User: The target is cytochrome c from a Gammaproteobacteria bacterium.

Target sequence: MKKIPVLVVLILPFIASCSQSESINKNINNRWYTQNQVDEGKKIFVNNCAECHGKSGEGITADWRKKQKDGSYPPPPLDNSAHAWHHPLKLLKLTVNVGGTQIGGKMPAFKDKLSNQQIESAVAYFQNFWNDDIYSRWKKRGGLK

Starting minibinder: ALSAAERRRRRARRRLVEMLRRNLRRLLDDDGDDEDDEDADAERFRRILRRFVRRHRAAGLDPDPRRFMDDVYDSLN

A model of the two together, with the target as the first chain:
Amino acid sequence: MKKIPVLVVLILPFIASCSQSESINKNINNRWYTQNQVDEGKKIFVNNCAECHGKSGEGITADWRKKQKDGSYPPPPLDNSAHAWHHPLKLLKLTVNVGGTQIGGKMPAFKDKLSNQQIESAVAYFQNFWNDDIYSRWKKRGGLK
Amino acid sequence: ALSAAERRRRRARRRLVEMLRRNLRRLLDDDGDDEDDEDADAERFRRILRRFVRRHRAAGLDPDPRRFMDDVYDSLN
């Protein structure tokens, strides 16, 4: 009775994982994005964004509004504390695509590193740093237009 | 009291911000239906930024046009 092969038990968990994958494609918390986009966006954000914007979008300097020694501005926070939530989704995506070097920033363009779908997922992930009050204000101000 | 030079700089800044605002609104109101339209929007956005920076510098204004863009972004909504 105790000699059932461990291999049989391991096969059953893999089937259950496929079912969970389908449930994460639904929109979450009355927001435009799905859990799948947040999960994919986390991978993209950790690998491409967090070094400059912080692991939770908190930024990397004490005052993002002050120029650094080299004359450039630091990467701004992407959370509630700065201005990312003032911009509509289309502009957030364009900013990631084009970068900021043309306007004196150090943010690289991601057009050749990330697909448009990957950029959208990264934006979904950092919008998830916004509390519901900030997200609601963003949407009411025409964020999804 | 502002000097004549300061008044000229303020007017030039307001004109550049309004130009940027108009171009961004036009870009944001354009309906993109597929990935080719998104790439075209990105190229158009890049051209808007390049023109804004060029005109800002030609007007002898503060070399940090990013502050102007923040002001415009705040005013779009």

Reply: All structures and binding effects described here come from prediction rather than measurement.

User: What does E38R + D64N + P65M + Y73F do to the binder?

Reply: Predicted affinity falls sharply, and the variant has no reliable placement on the target. In the parent, the starting design, binder Glu38 forms a salt bridge with target Lys93. Arginine would turn that attraction into repulsion, though the other three substitutions also alter contacting residues.

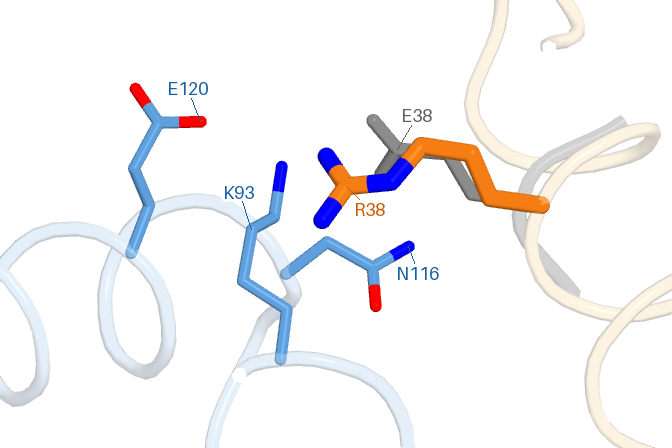
E38R is overlaid on the parent's pose near target Lys93, Asn116 and Glu120, with the old side chain gray, the new one orange and target residues blue. Each close-up shows one of several predicted models, with close polar atoms joined by dashes; a bond that most other predictions lack is treated as absent in the text.

User: How does E35H + D41P fare?

Reply: It scores below the parent. Binder Asp41 loses its salt bridge to target Lys90, and the proline only grazes target Leu94. The neighboring bridge to target Lys93 also disappears, perhaps because proline distorts the binder's second helix. Position 35 has no steady contact either way.

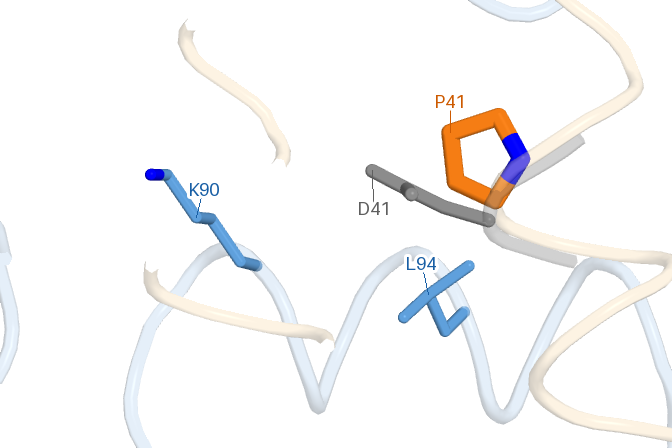
D41P is shown with target Lys90 and Leu94.

User: And E38H + D64S?

Reply: The pair is far inferior by the score, and its pose is uncertain. Histidine lacks the negative charge that pairs binder Glu38 with target Lys93. Binder Asp64 rests against target Lys67 and Tyr73 in the parent, so either substitution could be responsible.

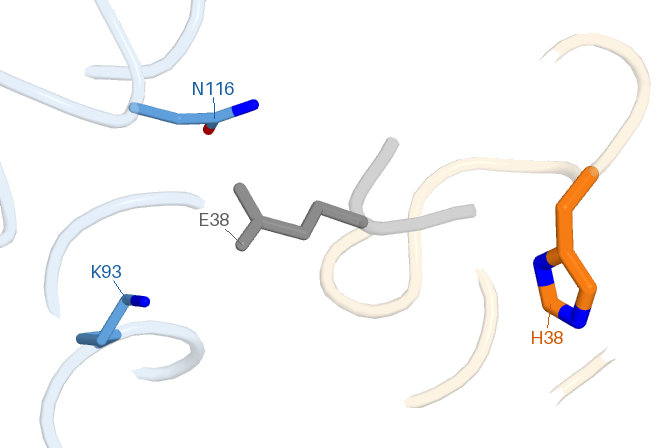
E38H is overlaid on the parent's pose beside target Lys93 and Asn116.

User: What about L27F + E43S?

Reply: It underperforms badly in silico, with no dependable pose. In the parent, binder Leu27 lies against target Leu94 and makes a backbone hydrogen bond to target Lys90, while binder Glu43 has no lasting contact. A phenyl ring may be too bulky here.

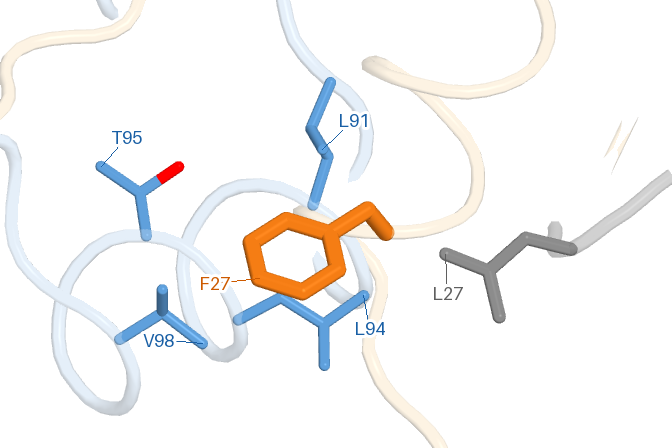
L27F is overlaid on the parent's pose near target Leu91, Leu94, Thr95 and Val98.

User: What happens with V53I + Y73S + D74L?

Reply: Predicted affinity is lower. Binder Ile53 keeps valine's contact with target Ile103. However, binder Tyr73 covers target His87 and Leu91 in the parent, whereas serine only brushes the histidines there. Binder positions 74 and 77 also lose their hydrogen bonds to target His86, which probably loosens the third helix's hold.

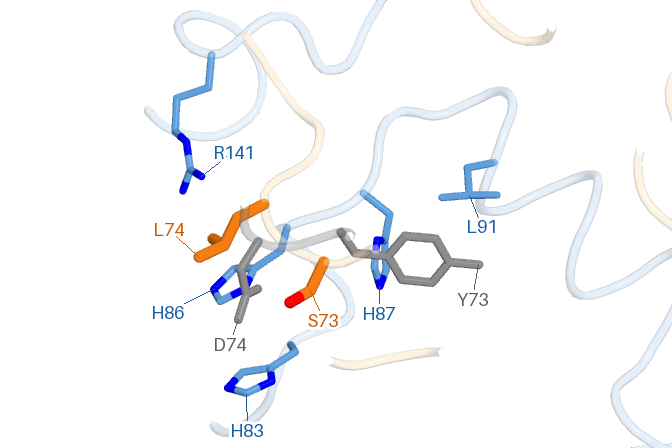
Y73S and D74L appear with target His83, His86, His87, Leu91 and Arg141.

User: How does E43Q + R66K + M69W + N77D compare?

Reply: It scores about level with the parent, which stays. Binder Trp69 meets target Leu91 in place of methionine's contact with Ile103. Binder Asp77 trades a hydrogen bond to target His86 for a salt bridge with Arg141, and binder Lys66 adds contact with target Arg65. Gains and losses may cancel.

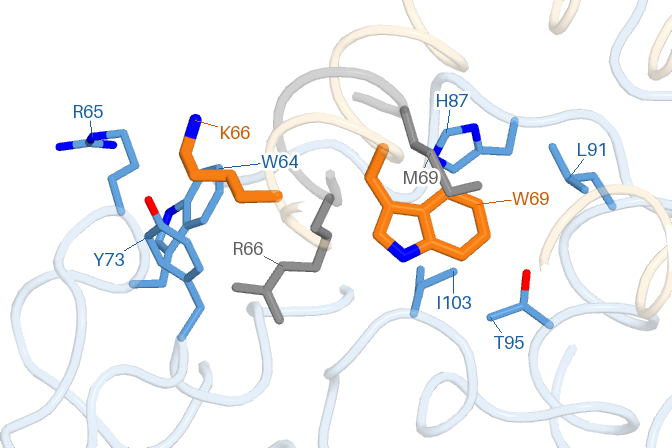
R66K and M69W are shown with target residues including Arg65, Tyr73, Leu91 and Ile103.

User: What comes of E38R + D41N + F45L + P65M?

Reply: Predicted affinity falls steeply, and the docking is unreliable. The substitutions remove the acids that pair with target Lys90 and Lys93, and shrink binder Phe45, which covers target Leu91, Leu94 and Val98. Binder Pro65, a partner of target Ile103, changes too, so no single cause stands out.

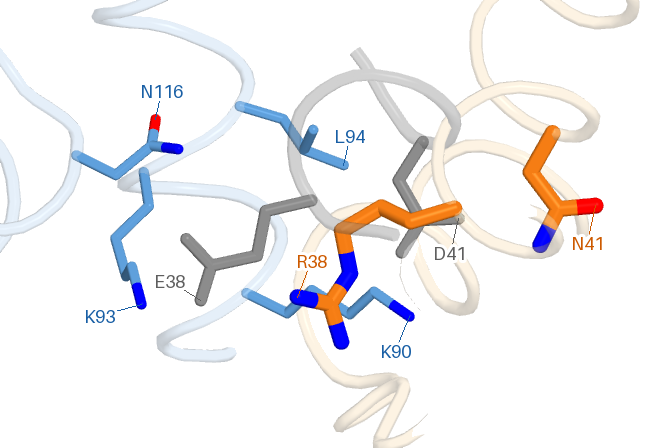
E38R and D41N are overlaid on the parent's pose near target Lys90, Lys93, Leu94 and Asn116.

User: What does R46A + R67Q + Y73E give?

Reply: It outperforms the parent in silico and takes its place. Binder Glu73 gives up tyrosine's contact with target Leu91 but hydrogen-bonds to target His83 and His86, natural partners for a carboxylate. R46A sacrifices some packing while removing a positive charge near target Lys111. Either could help. Binder Gln67 has no steady contact, while binder Pro65 now reaches target Gly104 and Gly105, and binder Phe68 meets target Ile103.

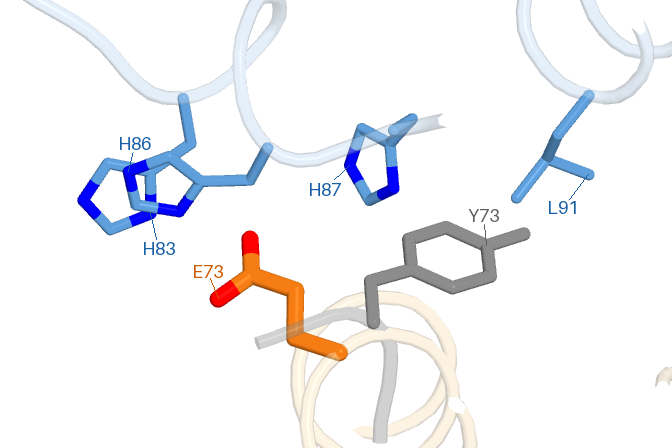
Y73E is shown with target His83, His86, His87 and Leu91.

User: And R66A + M69W on that parent?

Reply: Predicted affinity rises, and both are carried forward. Binder Trp69 keeps methionine's contact with target His87 and extends to Thr95, while binder Ala66 still touches the target's Tyr73. The larger ring plausibly fills more space. Since M69W also appears in the level sixth round, any benefit may depend on its neighbors.

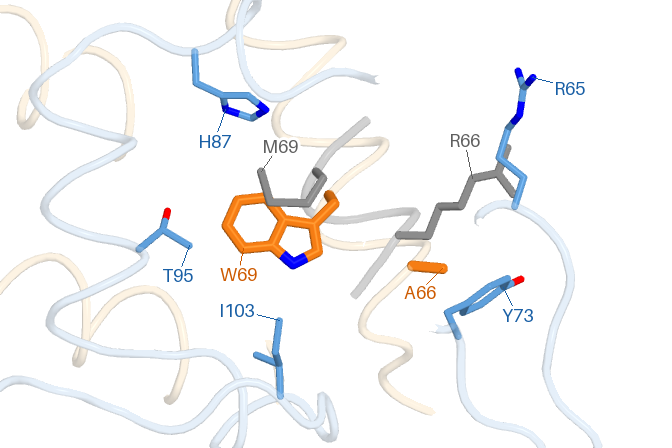
R66A and M69W appear with target Arg65, Tyr73, His87, Thr95 and Ile103.

User: What about V17A + N23D + D37A + L49Q?

Reply: This variant is superior by the score and becomes the parent. Where binder Leu49 simply leans on target Gln102 and Ile103, glutamine keeps the Ile103 contact and hydrogen-bonds to Gln102 and the Gly99 backbone. Binder Trp69 also reaches target Ile103. The other three positions have no steady contacts, making L49Q the likeliest contributor, though it is not tested alone.

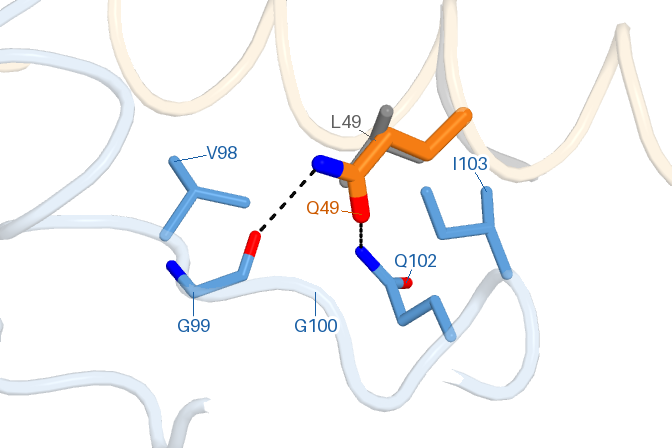
L49Q is shown with target Val98, Gly99, Gly100, Gln102 and Ile103.

User: How does Q49G + E73A do?

Reply: It scores far below the parent. Glycine forfeits binder Gln49's hydrogen bonds to target Gly99 and Gln102, and alanine forfeits binder Glu73's bond to target His86. Binder Arg50 also lets go of target Gln102. Losing polar anchors on two helices probably explains the drop, and glycine may weaken its helix too.

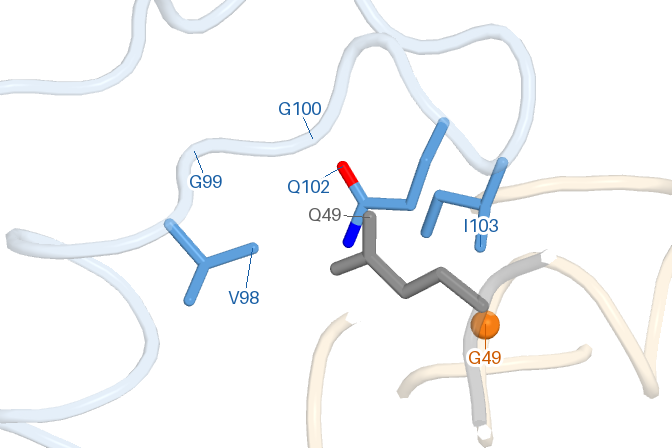
Q49G appears beside target Gly99, Gln102 and Ile103.

User: What is the effect of L27V + E38R + F45Y?

Reply: Predicted affinity falls. Binder Val27 keeps its backbone bond but no longer reaches target Leu94, and binder Arg38 puts a positive charge beside target Lys93 in place of a salt bridge. Binder Tyr45 retains phenylalanine's contacts and adds a hydrogen bond to target Thr95, apparently too little to compensate.

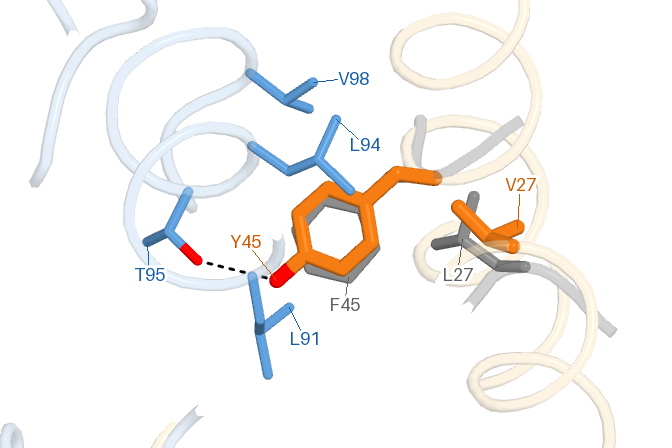
F45Y and L27V are shown with target Leu91, Leu94, Thr95 and Val98.

User: And A46R + Q49L + V53L + W69M?

Reply: Predicted affinity is much lower. Three of these restore starting residues: binder Arg46 returns beside target Lys111, binder Leu49 loses glutamine's hydrogen bonds, and binder Met69 only skims target His87. Binder Leu53 also slips off target Ile103. Both polar and nonpolar contacts suffer, so the cost may be shared.

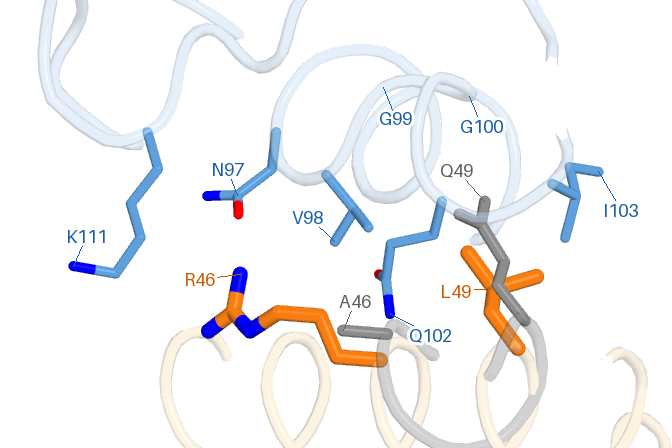
Q49L and A46R appear with target residues including Val98, Gly99, Gln102, Ile103 and Lys111.

User: How does D41K + A46L + V53M + F68I turn out?

Reply: It underperforms the parent in silico by a wide margin. Binder Lys41 cannot pair with target Lys90 as aspartate does, and the backbone bonds from binder Leu27 and Asp30 to that lysine vanish. Binder Ile68 loses target Ile103. Binder Met53 still touches Ile103 and binder Leu46 gains on target Val98, so the charge reversal and missing ring are likelier causes.

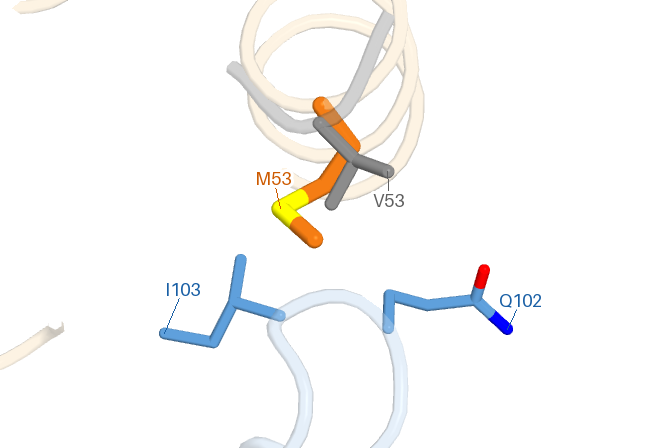
V53M is shown near target Gln102 and Ile103, with the parent laid onto the new pose.

User: What about E35P + D39E + R50L + F52M?

Reply: The set is inferior by the score. In this parent, binder Glu35 and Asp39 hydrogen-bond to target Asn116, and neither replacement does. Even the conservative D39E loses the bond, suggesting that length matters. Binder Leu50 touches target Gln102 without arginine's hydrogen bond, and binder Met52 loses a faint contact with target Ile103.

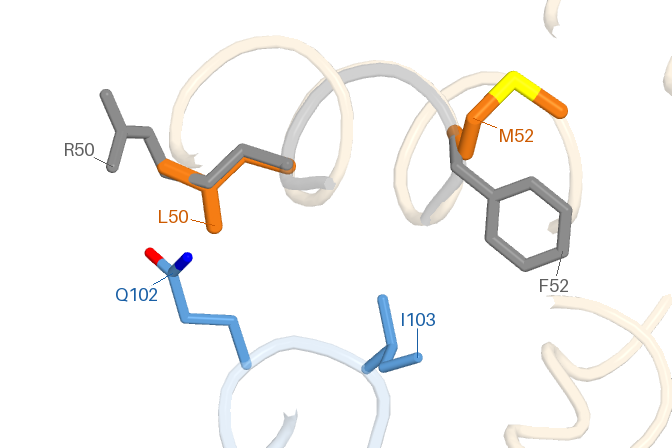
R50L and F52M appear beside target Gln102 and Ile103.

User: What happens with R44L + V53A + R55V + F68D?

Reply: Predicted affinity falls a long way. Binder Val53 and Phe68 both press on target Ile103, and neither alanine nor aspartate maintains that contact, probably opening the hydrophobic cluster around it. Binder Glu73 also switches its hydrogen bond from target His86 to His87. Positions 44 and 55 make no steady contact before or after.

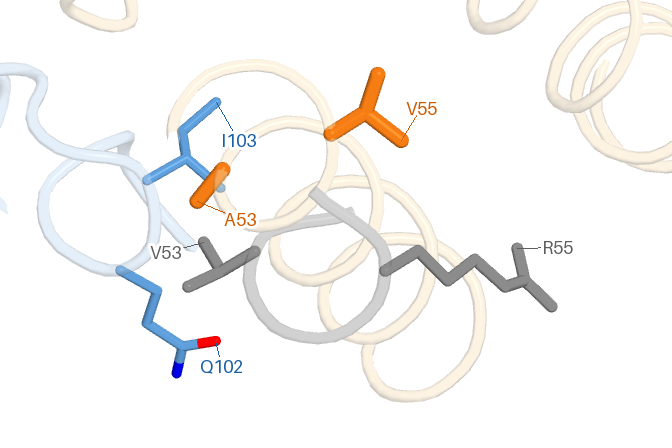
V53A and R55V are shown with target Gln102 and Ile103.

User: And A4P + D29A?

Reply: Predicted affinity is essentially unchanged, and the parent is retained. Neither position has a lasting target contact in the parent or the variant, which fits the flat result.

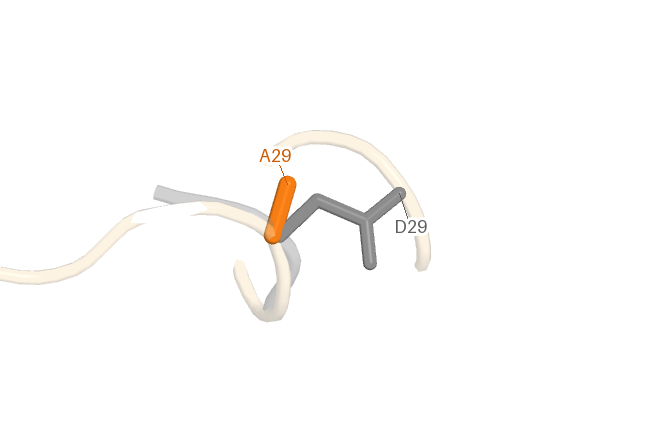
D29A is shown, with no target residue near enough to draw.

User: How does E43I + A66P + N77V fare?

Reply: It scores below the parent. Binder Pro66 touches the target's Tyr73 as alanine does, Ile43 has no steady contact, and Val77 loses only a faint one with target Arg141. These contacts explain little. Binder Trp69 and Leu76 both leave target His87, however, hinting at a shift in the third helix.

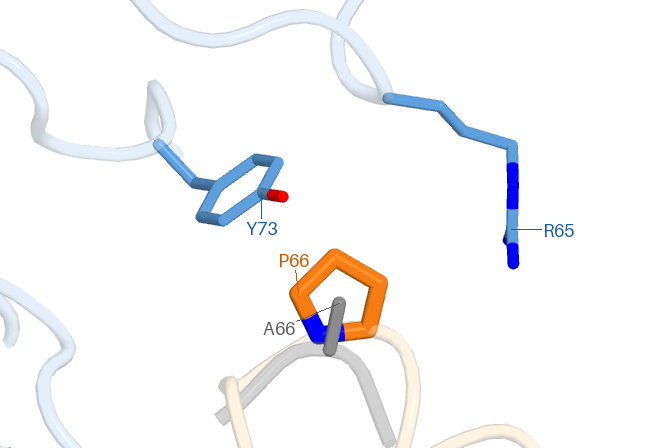
A66P appears with target Arg65 and Tyr73.

User: Which design is best overall, and what does this target want?

Reply: The best is the parent from round ten, carrying V17A + N23D + D37A + R46A + L49Q + R66A + R67Q + M69W + Y73E. It scores far above the start, with a confidently predicted interface.

Its sequence: ALSAAERRRRRARRRLAEMLRRDLRRLLDDDGDDEDAEDADAERFARIQRRFVRRHRAAGLDPDPAQFWDDVEDSLN

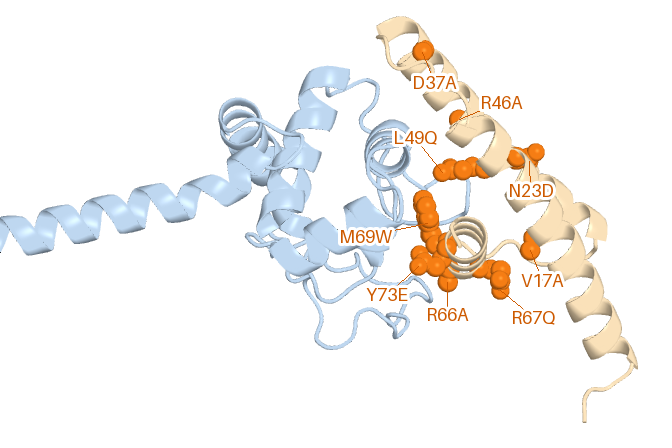
The final complex shows the target in pale blue and the binder in pale orange, with side chains that differ from the start as orange spheres.

The predictions favor acids at binder positions 38 and 41, facing target Lys93 and Lys90, with binder Leu27 and aromatic Phe45 covering the hydrophobic patch around target Leu94. Target Ile103 suits a nonpolar cluster of binder Val53, Pro65, Phe68 and Trp69, the last also reaching target His87 and Thr95.

Hydrogen bonds surround these patches: binder Gln49 and Arg50 to the target's Gly99 to Gln102 loop, binder Glu73 to target His86, and binder Glu35 and Asp39 to target Asn116. Alanine suffices at binder positions 46 and 66.

Because the substitutions come in groups, individual preferences remain inferences. The predictions argue against positive charges facing the target's lysines, new prolines in the contacting helices, stripping the polar anchors and shrinking the side chains around target Ile103.